# Designing an Antibody Fv Against an Oomycete YEATS Domain

The target was a YEATS domain-containing protein from Oomycota, and the sequence used may represent just one domain. The site comprised short stretches of strand and their neighbouring loops, offering acidic, aromatic and aliphatic side chains.

Target sequence: MSNSRQKNVVVSKPILYGSVATFMGRKAEETKTHRWSIYLRGVNNEDLSYMISKVVISLHVSFANPVREPPYEVTELGWGEFEARIQIYFHDSNERPISIIHLLVLYPPNSQPASTKKVKL

Starting Fv: VH: EVQLVESGGGVVQPGGSLRLSCVASGFTFSDHNMNWVRQAPGKGLEWVAFVSRIEKVEYYAESVRGRFTISRDDSKNTVFLQMDSLRPEDTAIYYCAKGIDPELSRYLLGPIDHWGQGTLVTVSS VL: QSALTQPASVSGSPGQSITISCTGTSSDGGGLPYVSWYRQHPGEAPKAIIFDVSKRPSGISNRFSGSKFGNTASLTISGLQAEDEADYYCAALIGSRSLLFGGGTKVTVL

Predicted complex (target, then binder):
């Protein structure tokens, strides 16, 4: 019961966001060479559901249903690197949503780690 | 009206260096990816380099990798191409080229929607 | 190792329709899903005519149309006019990080 909100208190909470991609091999379809995921999560896998009411991940407009409302991750097949938008909404309706542009970068799956960045709430 | 004005071309000896500039106007420069494309005399178009609007990710054609460096200064609406270790085969008109609106393309490196008039680079002894 | 093959030249009479082909070679890790076309008059910079296979930028006549079937993209110019005499280049994104131009097609209006 220590999660009550307080007026005039500024709280900074770091969150992680990023992407990971896996090459599907030589027989992959021309437009589906990689399987990739775009994600958002707490530091040390902290559950952020006490403050975040929803996450909206917007893909390129050419994707079917490009505006997605997953729990905290979208996984798709594709071949291109594009800008995705991650929007974070809060339970407190007085808090403005946060909008982040994430560059989806495709790596050879065996040679690079997942890209992870921090943003402070 | 979108305008892209290249400068910095000239005559240089093999092994020399040049820095090209492209000043942009008529659009919000920081919102767009930028390219350099070249055309050797009497030849076709060859893509050279790309820099993204976000995080300034750089892509290069294999023919120039390690010798050329693209960069941008959003405060001056300017994209640059630093060309080092120039070779005679680098002789070309160099075009500054604006990428299509990212909302219209799935990919960072996508179609070009506007071109400058170009600046001539000549590499000869 | 990818290449975009265009015919070296295509000609037609005023009022006719012509088609320019752009054929990709097969390669792993990418194809030609999004082709663009550029027109270049002699002594001038290129100008975008078609992007994403068939879409026209603002200000481009509906006489220009694009299509794709398999590994071949096509640019069609209907109602051919003298001003259409130019070089035409296709381009495609290869392997997500490289833009590749075709060799160009000279269009002659007879």
């Amino acid at each position: 019961m220590s999660n009550s909100r307080q007026k005039n208190v500024v709280v900074s909470k770091p969150i992680l966001y990023g992407s990971v991609a896996t090459f599907m091999g030589r027989k992959a379809e021309e437009t589906k060479t990689h399987r990739w995921s775009i994600y958002l999560r707490g530091v040390n896998n902290e559950d952020l559901s006490y403050m975040i009411s929803k996450v909206v991940i917007s893909l390129h407009v050419s994707f079917a249903n490009p505006v997605r409302e997953p729990p905290y991750e979208v996984t798709e097949l594709g071949w291109g690197e594009f800008e995705a938008r991650i929007q974070i909404y809060f339970h407190d309706s007085n808090e403005r949503p946060i909008s982040i542009i994430h560059l989806l970068v495709l790596y050879p799956p065996n040679s690079q780690p997942a890209s992870t960045k921090k943003v402070k709430l | 009206e979108v305008q892209l004005v290249e400068s910095g071309g000239g005559v240089v000896q093999p092994g020399g260096s040049l820095r090209l500039s492209c000043v942009a106007s008529g659009f919000t420069f920081s919102d767009h990816n930028m390219n350099w494309v070249r055309q050797a005399p009497g030849k076709g178009l060859e893509w050279v380099a790309f820099v993204s609007r976000i995080e300034k990710v750089e892509y290069y054609a294999e023919s120039v990798r390690g010798r050329f460096t693209i960069s941008r200064d959003d405060s001056k609406n300017t994209v640059f191409l630093q060309m080092d270790s120039l070779r005679p085969e680098d002789t070309a008109i160099y075009y500054c080229a604006k990428g299509i609106d990212p909302e219209l393309s799935r990919y960072l490196l996508g179609p070009i929607d506007h071109w400058g008039q170009g600046t001539l680079v000549t590499v000869s002894s | 190792q990818s290449a975009l093959t265009q015919p070296a030249s295509v000609s037609g009479s005023p009022g006719q329709s012509i088609t320019i082909s752009c054929t990709g070679t097969s390669s792993d890790g990418g194809g030609l899903p999004y082709v663009s076309w550029y027109r270049q008059h002699p002594g001038e910079a290129p100008k975008a005519i078609i992007f994403d296979v068939s879409k026209r930028p603002s200000g481009i006549s509906n006489r220009f149309s694009g299509s794709k079937f398999g590994n071949t993209a096509s640019l069609t110019i209907s109602g051919l006019q003298a001003e259409d005499e130019a070089d035409y280049y296709c381009a495609a994104l290869i392997g997500s990080r490289s833009l590749l131009f075709g060799g160009g097609t000279k269009v002659t209006v007879l």

All structures and outcomes here were computed, and none was measured experimentally. Numbering is sequential along each chain rather than by an antibody scheme, and binder residues are marked heavy or light.

In the starting model, heavy R53 formed a salt bridge with target E83, while light R97, heavy Y59 and the backbone of heavy L108 engaged target E81. Heavy Y107, light Y34 and light L93 lay against target W79. Each trial altered the template, meaning the best design so far, and was judged against it.

## Trial 1. Heavy L108->I

With heavy L108->I installed in CDR-H3, the Fv was predicted to be an equivalent binder. Leucine had rested on target E81 and L103. The beta-branched isoleucine also reached target F82 but lost the backbone hydrogen bond to E81, so gain and loss may have cancelled. The template was unchanged.

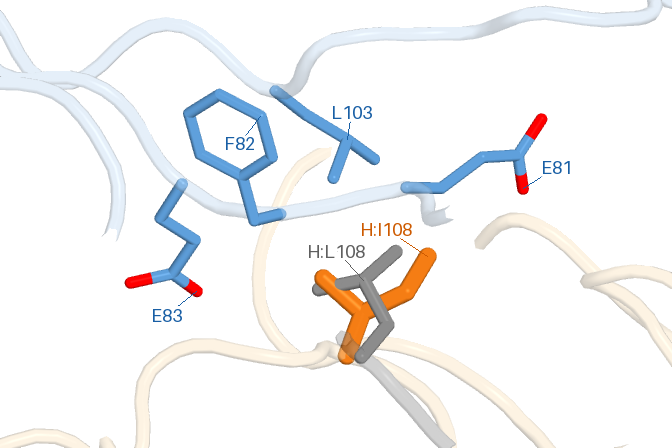
Heavy L108->I, with the old side chain in gray, the new one in orange, and target E81, F82, E83 and L103 in blue. Throughout, dashed lines are the polar contacts of just the one model drawn; some don't hold up in repeat predictions, and the text doesn't count them.

## Trial 2. Heavy R53->H and R106->L

In the computational screen, heavy R53->H and R106->L were predicted to weaken binding. Heavy R53 in CDR-H2 had paired with target E83, while heavy R106 in CDR-H3 only grazed target H60 and F82. The variant could not be placed reliably. Histidine, shorter and mostly uncharged, was plausibly a poor partner for glutamate, but neither replacement was isolated. Both were discarded.

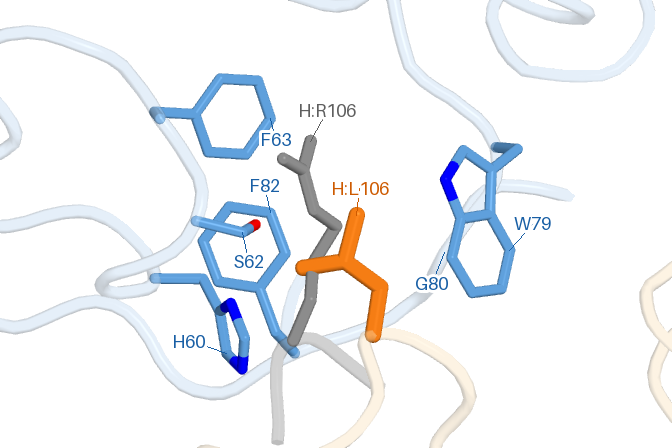
Heavy R106->L with target H60, W79 and F82.

## Trial 3. Heavy R53->L and light G29->Y

The predicted affinity of the variant carrying heavy R53->L and light G29->Y decreased. Light G29 in CDR-L1 had made no consistent contact, and no dependable model of the new complex emerged. Leucine cannot form a salt bridge with target E83, which suggested one cause, although the bulky tyrosine might also have disturbed its loop. The template stood.

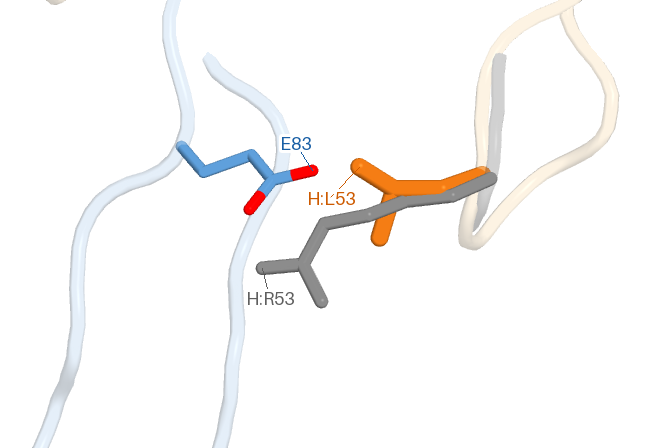
Heavy R53->L beside target E83, with the variant superposed on the earlier pose.

## Trial 4. Heavy V57->L

With heavy V57->L installed in CDR-H2, the Fv was predicted to be a superior binder. Valine had scarcely reached target L103, whereas leucine, one carbon longer, settled against it and probably buried more nonpolar surface. Light S26 also gained a hydrogen bond to target E30. This variant became the template.

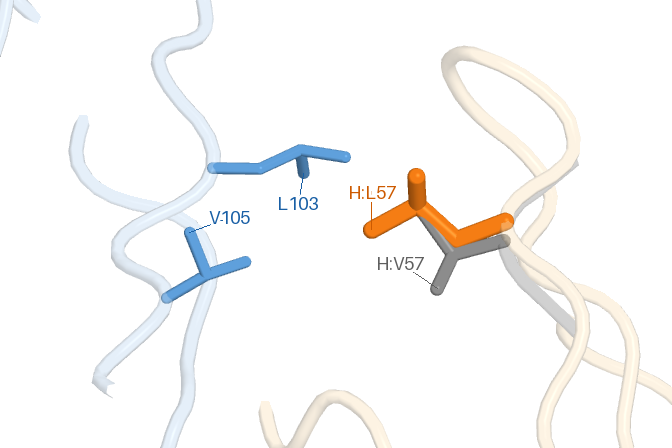
Heavy V57->L with target L103 and V105.

## Trial 5. Heavy R106->L, light G30->H and light R97->H

Together, heavy R106->L, light G30->H and light R97->H were predicted to leave binding about the same. In the template, heavy R106 hydrogen-bonded to the backbone of target L59 and E83 but lay near the like-charged target R85. In a shifted pose, leucine instead nestled against target H60, W79, G80 and F82, and light H30 met target F23, R26, A28 and T33.

Light H97 in CDR-L3 still touched target Y107 but lacked the salt bridge to target E81, and several contacts elsewhere disappeared. The gains apparently offset the losses, and the template was retained.

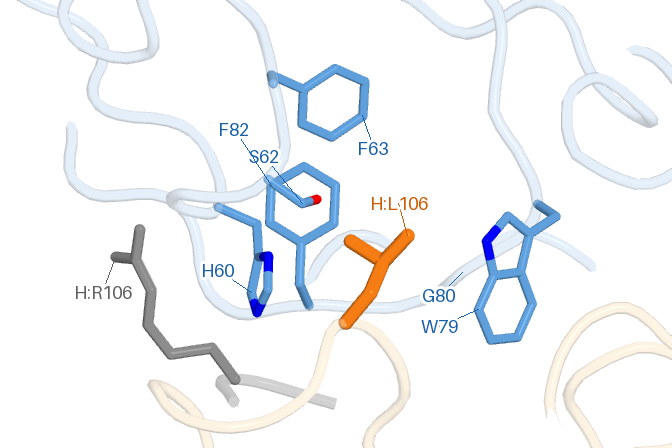
Heavy R106->L with target H60, W79 and F82, with the old binder superposed on the new pose.

## Trial 6. Light G30->Y and R97->K

Computed affinity fell with light G30->Y and R97->K. Tyrosine reached target F23 and T33, where glycine had only brushed target E30. Lysine, however, lost arginine's salt bridge to target E81 and its hydrogen bond to the backbone of target Y107. Positive charge alone may therefore have been a poor substitute for the flat guanidinium group. Neither replacement was kept.

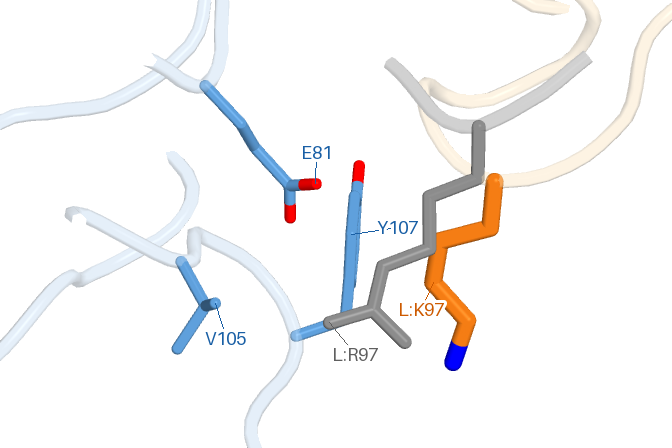
Light R97->K with target E81, V105 and Y107.

## Trial 7. Heavy R106->F, light G29->V and light L93->Q

With heavy R106->F, light G29->V and light L93->Q installed, the Fv was predicted to be an inferior binder. Its placement was too uncertain for contacts to explain why. Phenylalanine cannot make arginine's side-chain hydrogen bond to target L59, and polar glutamine might have suited target W79 less than leucine did. All three were dropped.

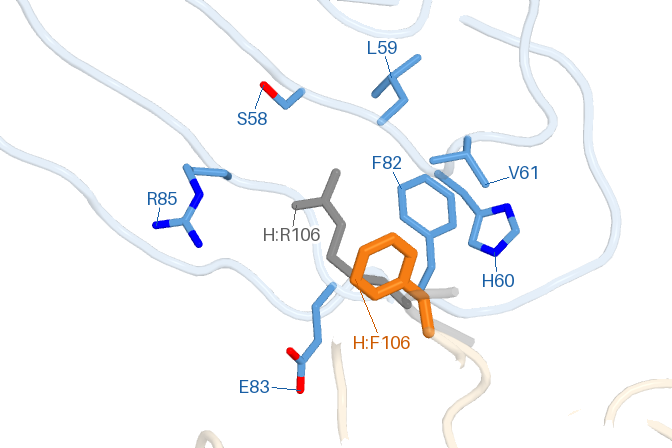
Heavy R106->F with target L59, H60, E83 and R85.

## Trial 8. Heavy R106->G and light L93->I

In the screen, heavy R106->G and light L93->I were predicted to strengthen binding. Glycine exchanged the bonds to target L59 and E83 for a backbone hydrogen bond to target H60, and removed the positive charge near target R85. Neighbouring heavy Y107 gained hydrogen bonds to target S62 and W79, while light I93 lay on W79 as leucine had. Relief of repulsion and crowding was a plausible cause, though the two replacements were not separated. Both entered the template.

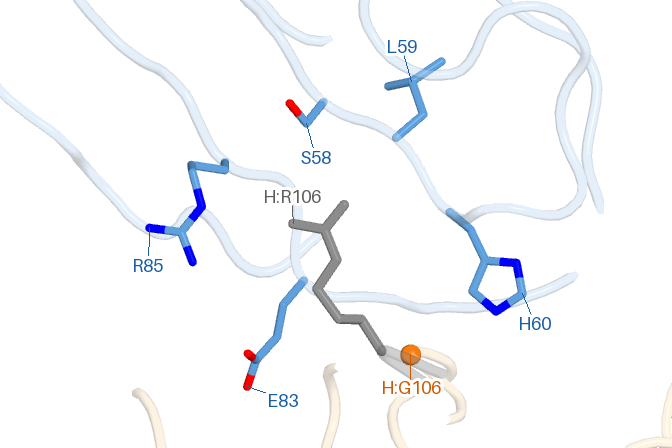
Heavy R106->G with target L59, H60, E83 and R85.

## Trial 9. Heavy R53->W and light R97->E

The predicted affinity of the variant with heavy R53->W and light R97->E decreased sharply. No trustworthy pose was found. The two arginines had paired with target E83 and E81, respectively, so the likely explanation was the loss of both salt bridges, compounded by a new negative charge facing an acidic patch. The template was unchanged.

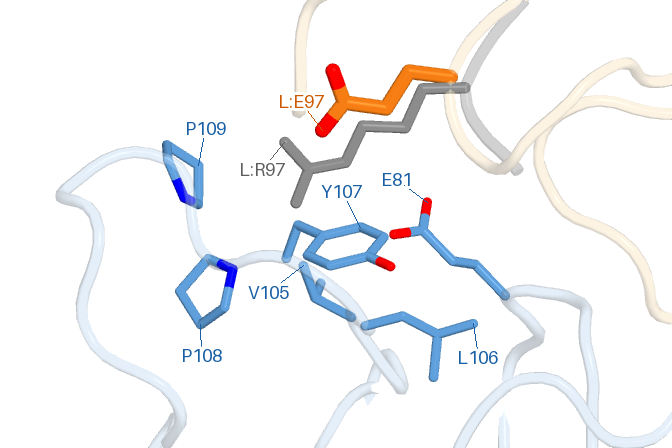
Light R97->E with target E81 and Y107, with the variant superposed on the earlier pose.

## Trial 10. Heavy Y107->I, heavy L108->M and light G31->A

With heavy Y107->I, heavy L108->M and light G31->A in place, the Fv was modelled as a poorer binder. Tyrosine had covered target H60, W79, G80 and F82 and supplied hydrogen bonds, whereas isoleucine touched only W79. Methionine preserved leucine's contacts and added target F82, and alanine merely skimmed target E30 and T31. The pose shifted and new hydrogen bonds formed elsewhere, but these perhaps could not make up for the missing ring. The variant was set aside.

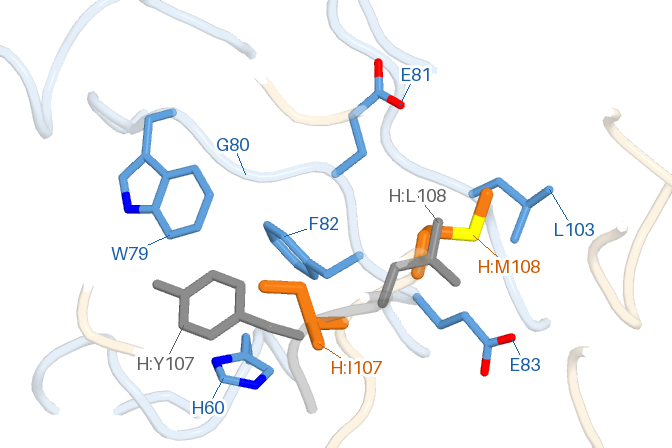
Heavy Y107->I and L108->M with target H60, W79, E81, F82 and L103.

## Trial 11. Heavy L108->I and light Y34->V

Heavy L108->I combined with light Y34->V was predicted to strengthen binding. This time isoleucine reached target F82 while keeping the backbone bond to target E81. Valine in CDR-L1 stayed on target W79 but gave up target H60. The backbones of heavy S105 and G106 gained bonds to target H60 and E83, respectively, while heavy Y107 lost those to target S62 and W79.

Because heavy L108->I alone had been neutral in Trial 1, the benefit probably depended on the smaller light-chain residue or on the intervening replacements. The pair was carried forward.

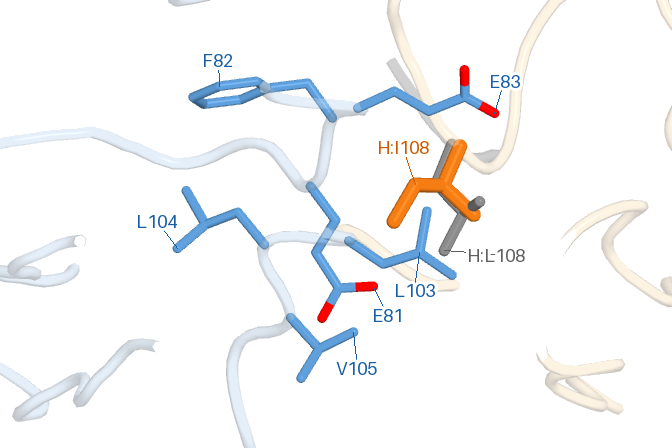
Heavy L108->I with target E81, F82, E83 and L103.

## Trial 12. Light P33->K, P57->L and G95->N

Computed affinity increased with light P33->K, P57->L and G95->N. None of the original residues had touched the target consistently. Light K33 now leaned on target W79, whose indole ring can accommodate both the methylenes and the charge of lysine, while light I93 lost its contact there. Light N95 only grazed target Y107, and light L57 in CDR-L2 made no lasting contact. Lysine was the most visible candidate, but its contribution was not isolated. All three joined the template.

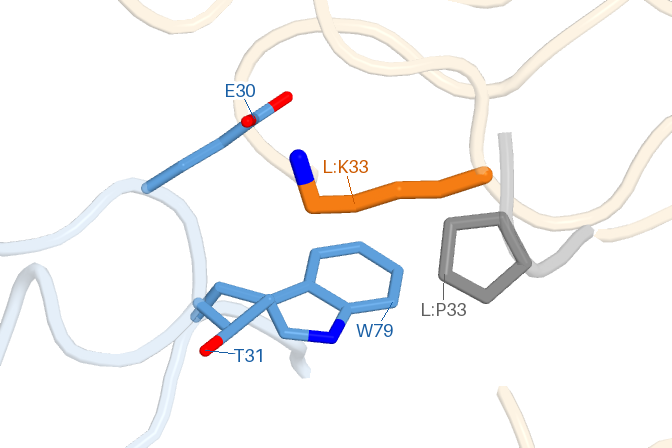
Light P33->K with target E30, T31 and W79.

## Trial 13. Heavy G106->R and I108->L

With the reversions heavy G106->R and I108->L installed, the Fv was predicted to be an inferior binder. Arginine added side-chain hydrogen bonds to the backbone of target L59 and E83 but again approached target R85. Leucine lost target F82, and heavy S105 lost its bond to target H60. Repulsion and lost contacts seemingly outweighed the added bonds, and the template stood.

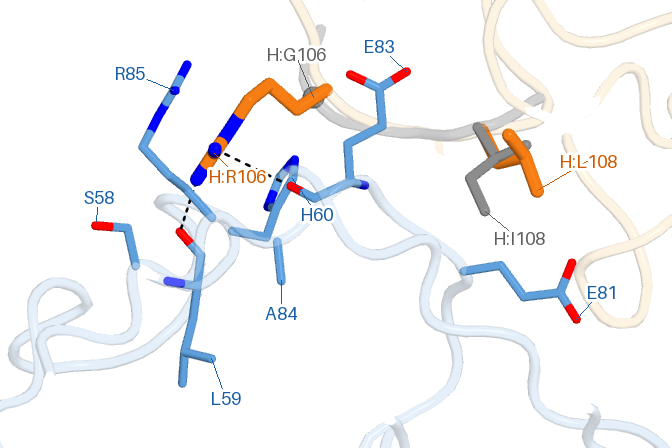
Heavy G106->R and I108->L with target L59, H60, E81, E83 and R85.

## Trial 14. Light S96->V

In the screen, light S96->V in CDR-L3 was predicted to leave binding essentially unchanged. Valine kept serine's contact with target E81 and added target L106 and Y107. The contacts did not explain why this extra packing brought no benefit. Serine was retained.

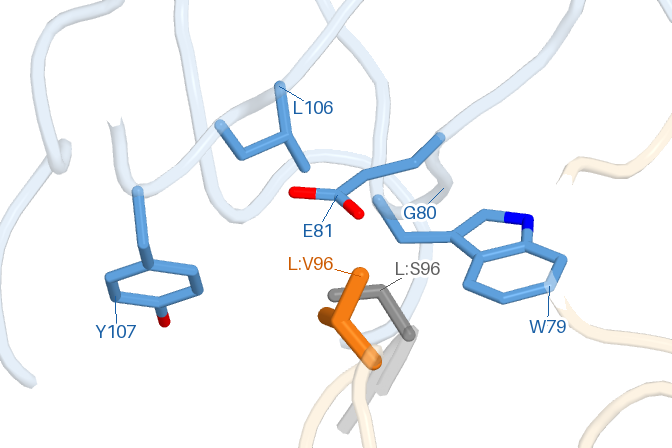
Light S96->V with target E81, L106 and Y107.

## Trial 15. Heavy I54->L

The heavy I54->L variant's predicted affinity was maintained. Both isomers at this CDR-H2 position rested on target I101 and L103, suggesting that the nonpolar patch tolerated either branching pattern. Light S96 also picked up a contact with target G80. The template kept isoleucine.

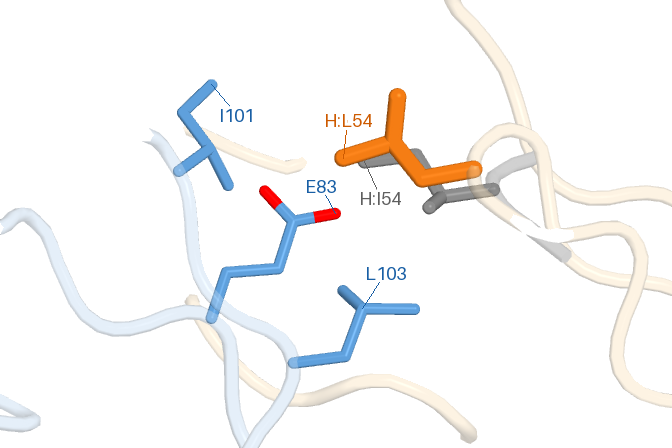
Heavy I54->L with target E83, I101 and L103.

## Trial 16. Heavy Y107->H and I108->L

With heavy Y107->H and I108->L installed, the Fv was predicted to be a far poorer binder. Histidine still touched target H60 and W79, but leucine lacked isoleucine's contacts with target F82 and L103, and heavy G106 lost its backbone bond to target E83. A smaller, more polar ring beside an altered branch may have loosened the seating of CDR-H3. Neither replacement was kept.

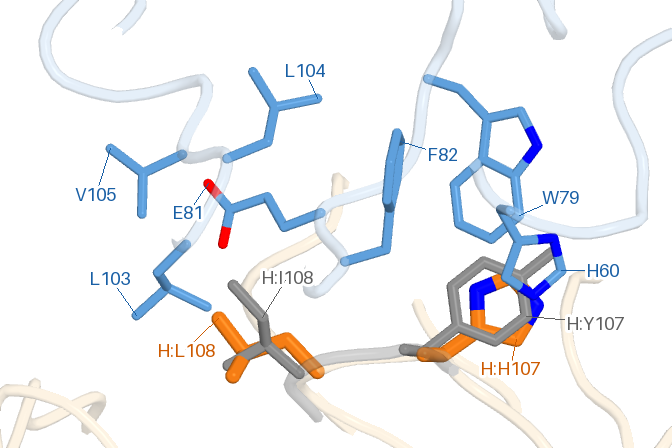
Heavy Y107->H and I108->L with target H60, W79, E81, F82 and L103.

## The resulting design and its lessons

The best design was the template from Trial 12, which was predicted to bind far better than the starting Fv. It carried heavy V57->L, R106->G and L108->I, with light P33->K, Y34->V, P57->L, L93->I and G95->N.

Final Fv: VH: EVQLVESGGGVVQPGGSLRLSCVASGFTFSDHNMNWVRQAPGKGLEWVAFVSRIEKLEYYAESVRGRFTISRDDSKNTVFLQMDSLRPEDTAIYYCAKGIDPELSGYILGPIDHWGQGTLVTVSS VL: QSALTQPASVSGSPGQSITISCTGTSSDGGGLKVVSWYRQHPGEAPKAIIFDVSKRLSGISNRFSGSKFGNTASLTISGLQAEDEADYYCAAIINSRSLLFGGGTKVTVL

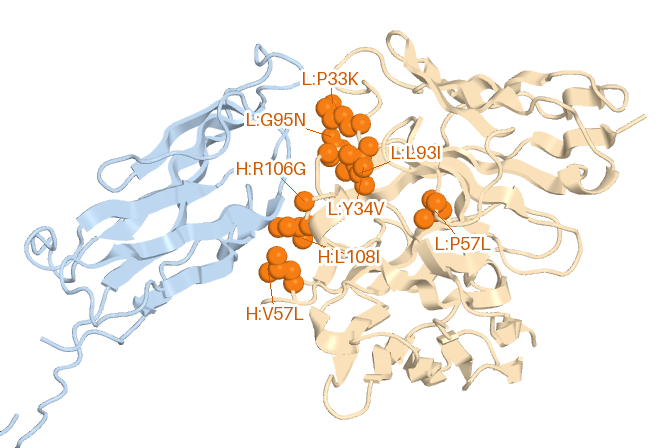
The whole final complex, with the target in pale blue, the binder in pale orange, and side chains that differ from the start as orange spheres.

The predictions favored arginines at heavy 53 and light 97 to pair with target E83 and E81, supported by a hydrogen bond from heavy Y59. They favored aliphatic side chains at heavy 54, 57 and 108 over the patch formed by target F82, I101 and L103, with heavy V57->L the only gain traced to a single replacement. In CDR-H3, the preferred combination was glycine at heavy 106, tyrosine at 107 and isoleucine at 108, with the loop's backbone bonded to target H60, E81 and E83. Target W79 was best served by heavy Y107 together with light K33 and V34.

The predictions argued against replacing heavy R53 or Y107, placing lysine or especially glutamate at light 97, and returning arginine to heavy 106 beside target R85. Each of these cautions came from combined replacements, so each remained an inference about the individual position.